# Design review: a minibinder against a DUF4440 protein

The target was a bacterial DUF4440 domain-containing protein, and the sequence used may represent a single domain of it.

Target sequence: MAAHRPEECDLHIFDAIKTKDLEAAVALYETNATFFLESGEVATGQAAIREALRGWMALEDPQFTTPLQVFFNADQDLAILRGSWTAIAKGPDGAPTKIAGKNIEVVRRQPDGTWRFVIDHPRGAD

The starting design was a helical minibinder of 85 residues: SDDPNLTDPERKRRNRKNPENQRIRAILEIIAEILDILMNIVFEILPILEEIGGPIAEELIEIAYKINSVLQDAYTAVLRALDAL

Modelled complex:
């Protein structure tokens, strides 16, 4: 599902997680986008981002708990997204554990008018 | 109605100019605005419940998370419907 507004990138990534649709999640990123891993390392490029997203696909009930903030550049072809989110992960014993974070991303308008992630840091505003 | 000989982008442009699809789009945008208002109400209630605390507030917080999840699913469904127009 394509994003027609910057904040839809964040909404569609959670929809992809809910539907367990890894390729829909990957499609929200530019080919050379960067993604911040939980380890503190950075994944660059589609193959590395696909592998990073596999772990995120296992989350249950991802949701935003504050309004998504959108901050455009002057040309309105880049935007910073910022929000707060929760999800349910499996703990070490398989028990459900609520996790939370504050995201920051950069998204870019594509030639077809849709938007894609350039930089995604799920905990960048923690 | 759709013309089967059009490409996907051309079909979407033609469908956007159809008066019935313009009305459906307007309704979907109103529904999206309503859902956004409802989600913002949940966002205002959550910190209040967290400040109150206790077992009743904790149950209400869980209900609020369930409501928010449904509202965000509905909002995404509306976005999907708008994209299909």
């Amino acid at each position: 599902m394509a994003a027609h507004r910057p904040e839809e990138c964040d909404l569609h990534i959670f929809d992809a997680i809910k539907t367990k649709d890894l390729e829909a999640a990957v499609a929200l990123y530019e080919t050379n986008a960067t993604f911040f891993l939980e380890s503190g390392e950075v994944a660059t490029g589609q193959a590395a981002i696909r592998e990073a997203l596999r772990g995120w696909m296992a989350l249950e009930d991802p949701q935003f708990t504050t309004p998504l903030q959108v901050f455009f550049n002057a040309d309105q072809d880049l935007a910073i997204l910022r929000g707060s989110w929760t999800a349910i992960a499996k703990g070490p014993d398989g028990a459900p554990t609520k996790i939370a974070g504050k995201n920051i991303e950069v998204v870019r308008r594509q030639p077809d008018g849709t938007w894609r992630f350039v930089i995604d840091h799920p905990r960048g505003a923690d | 109605s759709d013309d089967p000989n059009l490409t996907d982008p051309e079909r979407k442009r033609r469908n956007r100019k159809n008066p019935e699809n313009q009305r459906i789009r307007a309704i979907l945008e109103i529904i999206a605005e309503i859902l956004d208002i409802l989600m913002n109400i949940v966002f205002e209630i959550l910190p209040i419940l967290e400040e109150i605390g206790g077992p009743i507030a904790e149950e209400l917080i869980e209900i609020a998370y369930k409501i928010n999840s449904v509202l965000q699913d509905a909002y995404t469904a509306v976005l999907r419907a708008l994209d299909a127009l």

The site on the target combined a loop running from Asp61 to Pro67, a helical face bearing Glu8, Leu11, His12, Asp15 and Lys18, the N-terminal segment, and strand residues including Lys98. The binder met it with its second and third helices. Nothing here was measured: all structures and all effects on binding were predicted. Each mutant was made from, and compared with, the best design so far, called the template.

## The target loop and the interface rim

F43L shortened a side chain on the binder's second helix, where Phe43 had rested against target Phe64, Thr65, Thr66 and Pro67. The binder bearing F43L was predicted to stick to the target far worse than the template, and the mutation was dropped. No reliable binding arrangement emerged. Leucine probably could not replace the broad surface that the ring offered to the loop.

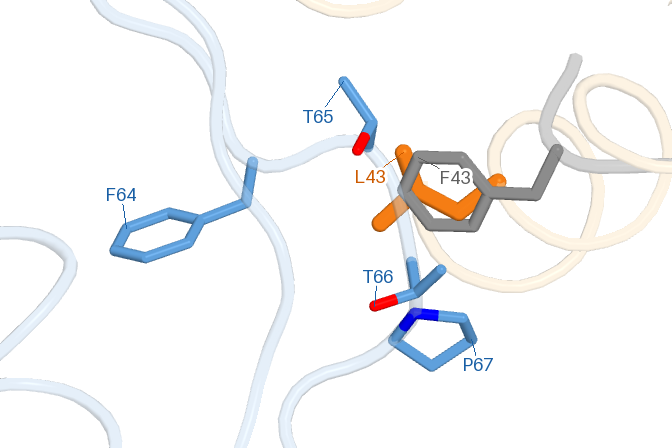
F43L beside target Phe64, Thr65, Thr66 and Pro67, with the old side chain in gray, the new one in orange and target residues in blue. Each close-up shows one of several predicted models, with close polar atoms joined by dashes; the text goes by what most predictions agree on, which may be fewer bonds.

Y65H, on the third helix, replaced a tyrosine that lay against target Thr65 and Lys98 and hydrogen-bonded through its backbone to target Gln63. In this mutant, the modelled association was about as strong as in the template, which stayed unchanged. Histidine kept the backbone bond and added another hydrogen bond to Gln63, perhaps offsetting the lost packing.

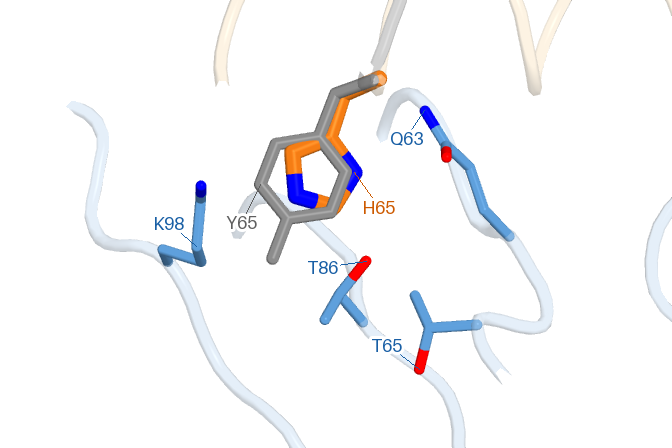
Y65H with target Gln63, Thr65, Thr86 and Lys98.

D36E lengthened a second-helix aspartate that had no lasting contact with the target. Its predicted effect was to improve binding, and the mutant became the template. Glu36 only grazed target Arg5. The extra methylene may have brought the negative charge nearer that arginine, although so faint a contact explained little.

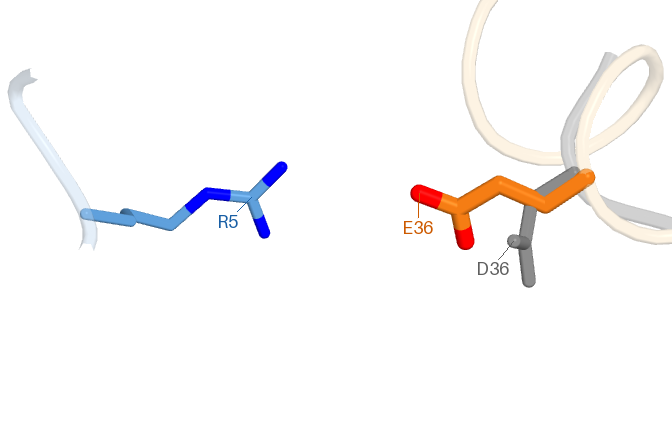
D36E with target Arg5.

N68Y replaced a third-helix asparagine that lay against target Gln63 and hydrogen-bonded both to it and to the backbone of target Phe64. When introduced into the template, it severely impaired predicted binding and was discarded. The mutant could not be placed on the target with confidence. A bulky ring probably did not fit where a compact amide had made two close polar contacts.

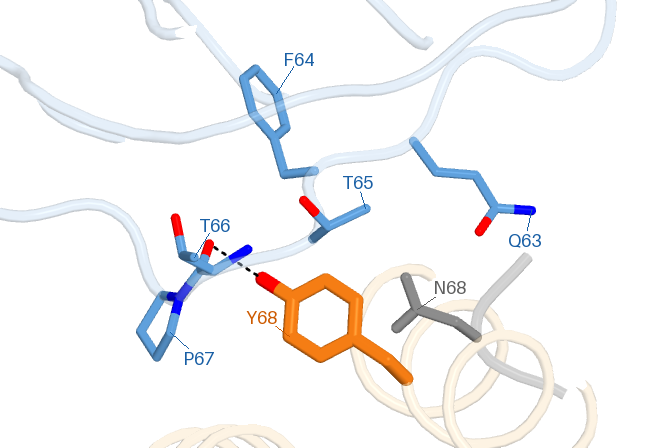
N68Y with the target loop from Gln63 to Pro67.

L46V trimmed a second-helix leucine that touched target Thr65. The resulting binder was expected to hold the target less well than the template, so leucine stayed. Val46 made no persistent contact, and binder Tyr65 lost its packing against target Lys98. Valine was probably too short to reach the loop.

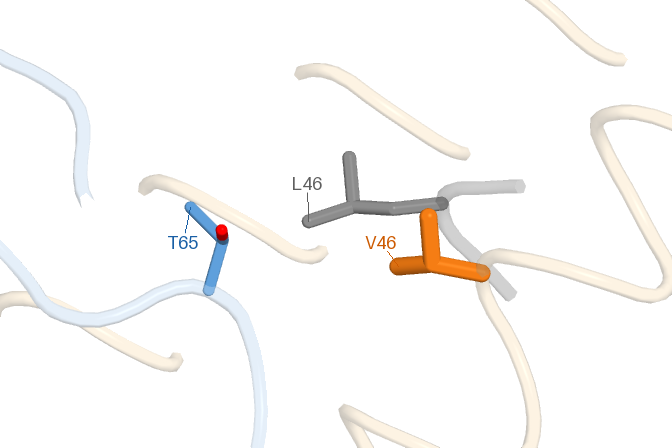
L46V with target Thr65.

## Along the binder's third helix

T76V exchanged a hydroxyl for a methyl group on a third-helix threonine that sat against target Asp15. The computed association was stronger than in the template, and T76V was carried forward with D36E. Val76 sat against the same aspartate, so the contacts did not explain the gain. Valine may have suited the helix better or cost less to remove from water.

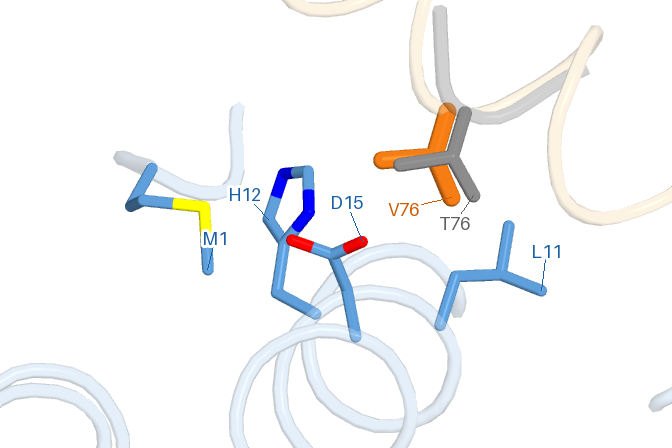
T76V with target Met1, Leu11, His12 and Asp15.

P55E replaced a proline early in the third helix that had no regular contact with the target. It did essentially nothing to predicted binding and was not adopted. Glu55 did not engage the target either, which suggested that the position lay outside the interface.

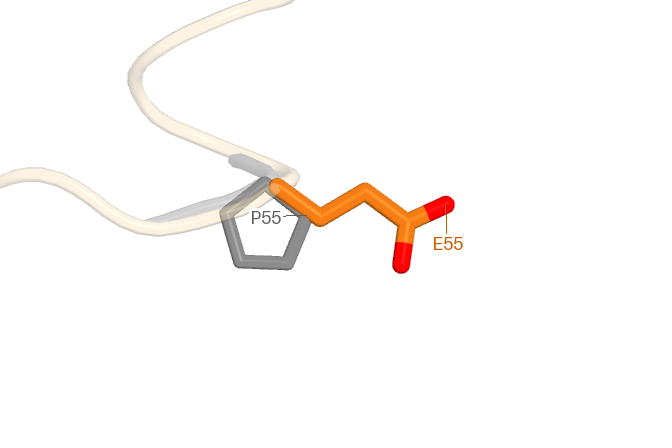
P55E, with no target residue near enough to be drawn.

## The loop and its charged flanks

F43Q and R80Y were made together. Binder Phe43 had covered the target loop from Phe64 to Pro67, while binder Arg80, on the third helix, had formed a salt bridge with target Asp15. The pair greatly impaired modelled binding and was dropped. Gln43 hydrogen-bonded to the backbone of target Phe64 and still touched the next three residues, while Tyr80 lay against target Met1 and hydrogen-bonded to Asp15. The salt bridge from binder Glu62 to target Lys98 disappeared. This mutant alone could not show which mutation was responsible.

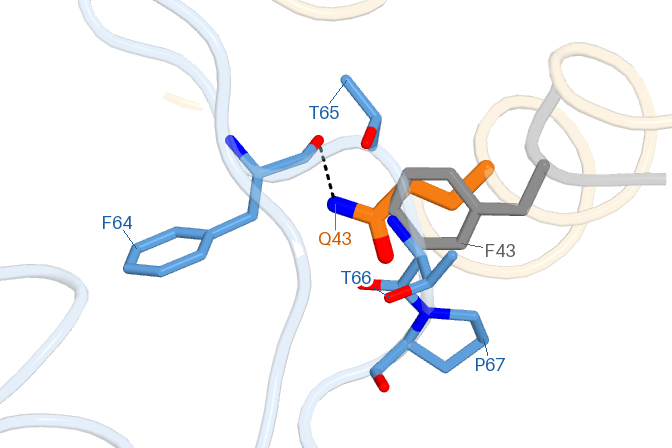
F43Q with target Phe64, Thr65, Thr66 and Pro67.

Y65E put an acid in place of the binder tyrosine that touched target Thr65 and Lys98 and bonded through its backbone to target Gln63. This binder was predicted to stick about as well as the template, which was retained. Glu65 kept the backbone bond and formed a salt bridge with Lys98, while binder Glu62 lost its own. One charge pair seemed simply to have replaced another.

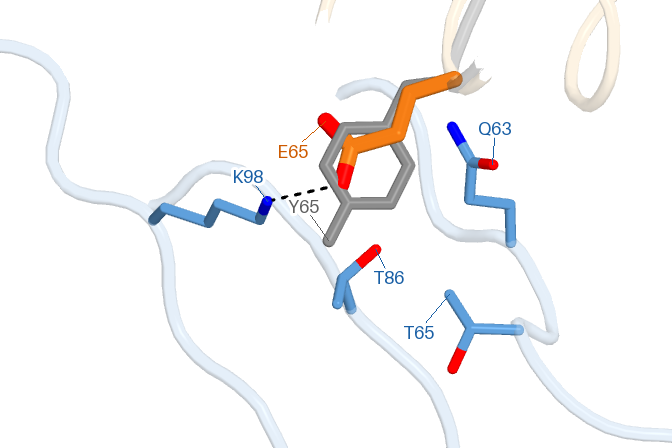
Y65E with target Gln63, Thr65, Thr86 and Lys98.

R80Y was then made alone, removing the arginine that paired with target Asp15. The modelled association was about as strong as in the template, and arginine stayed. Tyr80 again touched target Met1 and hydrogen-bonded to Asp15, plausibly compensating for the salt bridge. This pointed to F43Q as the main cause of the double mutant's large loss. Like leucine, glutamine appeared unable to stand in for the ring.

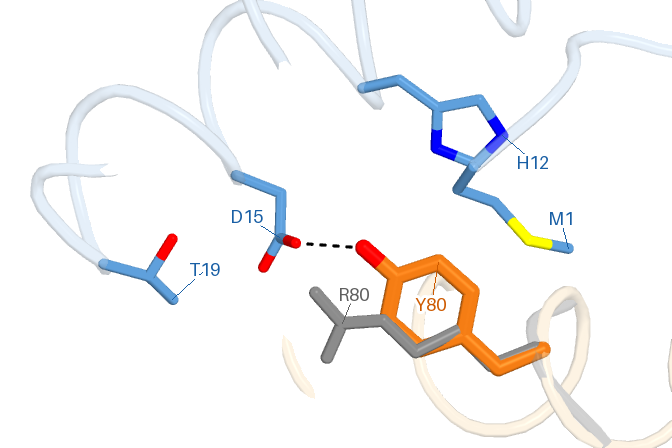
R80Y with target Met1, His12, Asp15 and Thr19.

L46I and E62D together altered the binder leucine that touched target Thr65 and the third-helix glutamate that paired with target Lys98. Their predicted effect was to reduce binding, and neither was kept. Ile46 and Asp62 both lacked lasting contacts. Branching nearer the backbone at one position and a shorter chain at the other may each have cost reach, but their shares could not be separated.

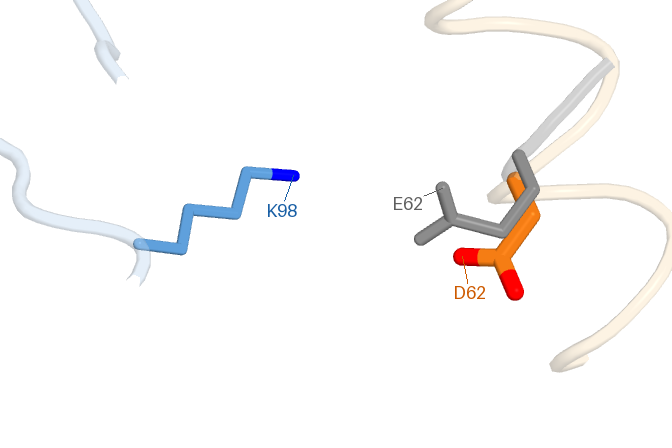
E62D with target Lys98.

L79R placed a positive charge on the third helix, where leucine had rested on target Glu8 and His12. In this template it impaired computed binding and was rejected. Arg79 formed a salt bridge with Glu8 but lost the His12 contact and pressed against target Arg5. Repulsion between the arginines, together with the lost packing, probably outweighed the new charge pair.

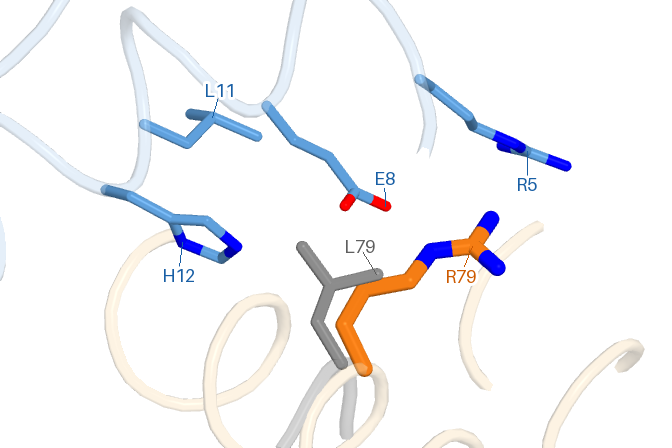
L79R with target Arg5, Glu8, Leu11 and His12.

## Around target Thr65 and Phe64

R13E reversed the charge of a first-helix residue with no stable target contact, and the accompanying L46F enlarged the leucine lying on target Thr65. The binder bearing both was predicted to stick better than the template and took its place. Phe46 lay on Thr65, while Glu13 remained unengaged. A broader surface against the loop was a plausible reason, but neither mutation was tested alone, and an indirect effect of the charge reversal remained possible.

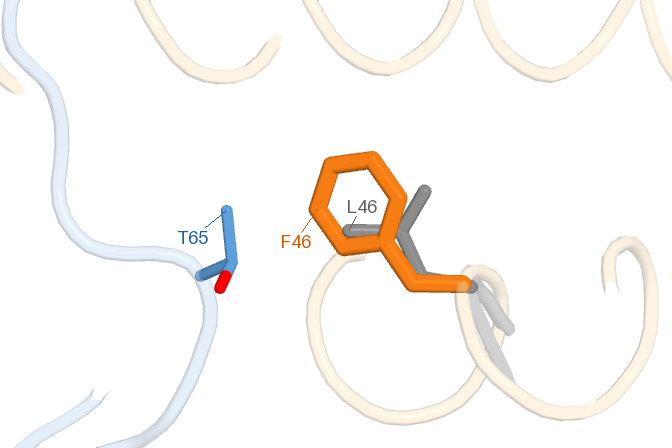
L46F with target Thr65.

F46N exchanged that new ring, which touched target Thr65, for a small amide. The predicted association was weaker than in the template, so phenylalanine stayed. Asn46 did not maintain contact with the target. As with valine and isoleucine, the side chain seemed to lack the reach or shape needed to cover Thr65.

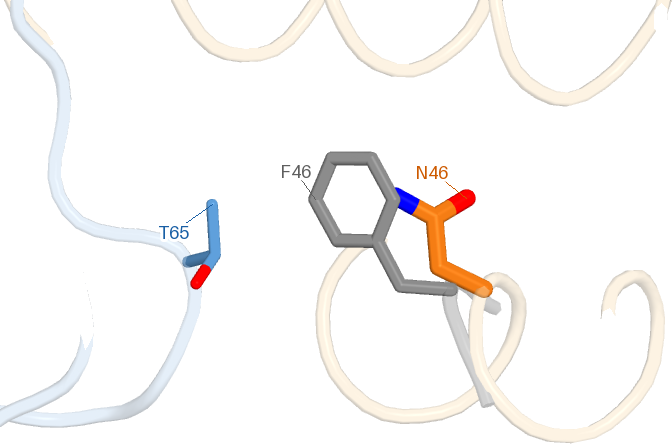
F46N with target Thr65.

Q72I replaced a third-helix glutamine that lay against target Phe64 and hydrogen-bonded to its backbone. The computed effect was a sharp reduction in binding, and the mutation was dropped. The binder settled in a different arrangement, with Ile72 against target Asn73, Leu78 and Ile80. An isoleucine side chain cannot hydrogen-bond, so the mutation probably removed an anchor that had positioned the helix.

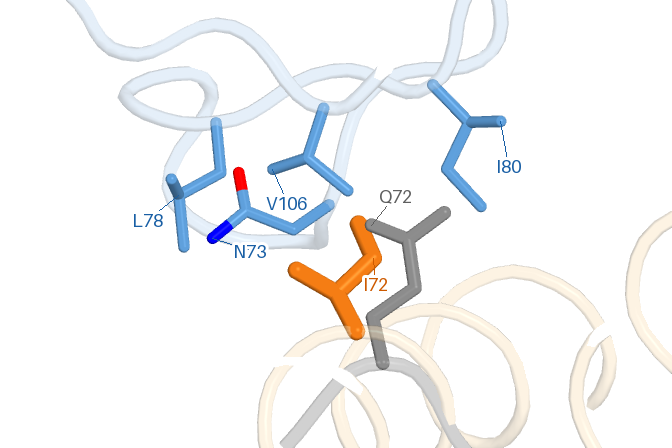
Q72I with target Asn73, Leu78, Ile80 and Val106, the old binder being superimposed on the new pose.

Q72Y put a tyrosine in place of the same glutamine, the binder's partner for target Phe64. Once introduced, it heavily impaired predicted binding and was also discarded. Tyr72 hydrogen-bonded to the backbone of target Leu11 and Asp15 and touched Leu11 and Lys18, while binder Ser69 lost its hydrogen bond to target Asp61. New contacts with the target helix apparently could not replace the link to the loop, which both mutations at this position had broken.

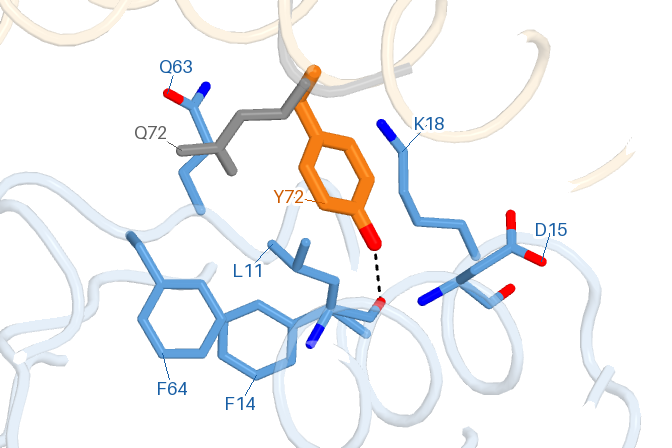
Q72Y with target Leu11, Phe14, Asp15, Lys18, Gln63 and Phe64.

## Beside target Met1 and Asp15

R80K swapped one basic residue for another where the template's arginine touched target Met1 and paired with target Asp15. The mutant was expected to hold the target about as well as the template, which was kept. Lys80 reproduced both contacts, suggesting that arginine's particular shape was unnecessary.

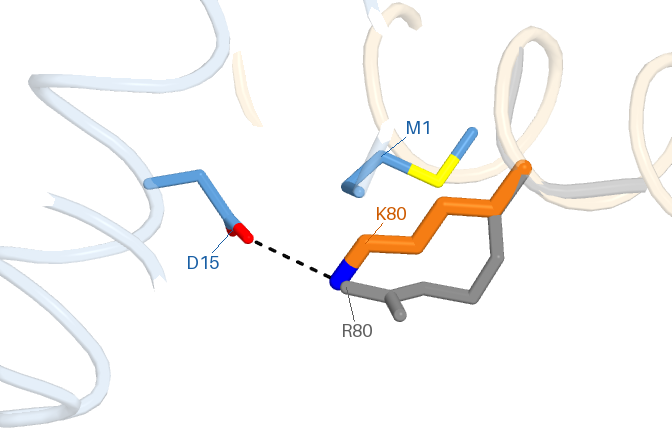
R80K with target Met1 and Asp15.

## The whole interface

The best design carried R13E, D36E, L46F and T76V. It was predicted to bind far better than the starting design, and its interface was modelled with confidence.

Final sequence: SDDPNLTDPERKERNRKNPENQRIRAILEIIAEILEILMNIVFEIFPILEEIGGPIAEELIEIAYKINSVLQDAYVAVLRALDAL

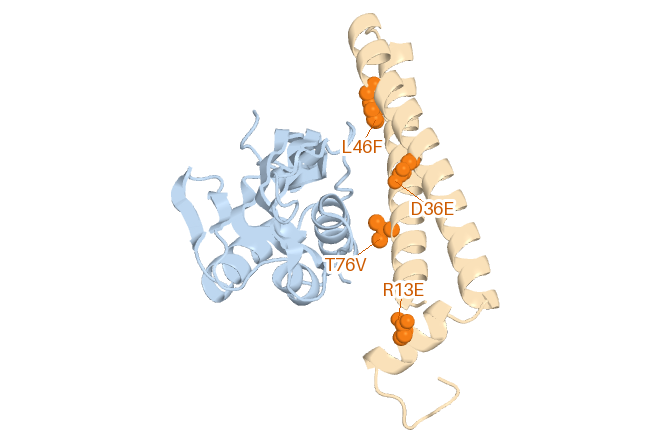
The final complex, with the target in pale blue, the binder in pale orange and the side chains that differ from the start as orange spheres.

The predictions favored a binder that met the target loop with aromatic rings and well-placed amides. Binder Phe43 covered target Thr65 to Pro67, while binder Asn68 and Gln72 hydrogen-bonded to the backbone of target Phe64. Every mutant altered at one of these three binder positions fared far worse. Binder position 46 appeared to need a hydrophobic side chain able to reach Thr65, either leucine or the phenylalanine that arrived with R13E.

Elsewhere on the binder, the predictions preferred valine to threonine at 76, leucine to arginine at 79, and glutamate to aspartate at 36. Position 65 accepted tyrosine, histidine or glutamate, all of which kept the backbone bond. Position 80 accepted arginine, lysine or tyrosine, each making a polar contact with target Asp15. The best design also kept an acid within reach of target Lys98, although its contribution was never isolated.

The changes to avoid, by these predictions, were removing the ring at binder position 43, replacing either loop-binding amide with a bulky or nonpolar group, shortening the side chain at 46, and bringing a positive charge up against target Arg5.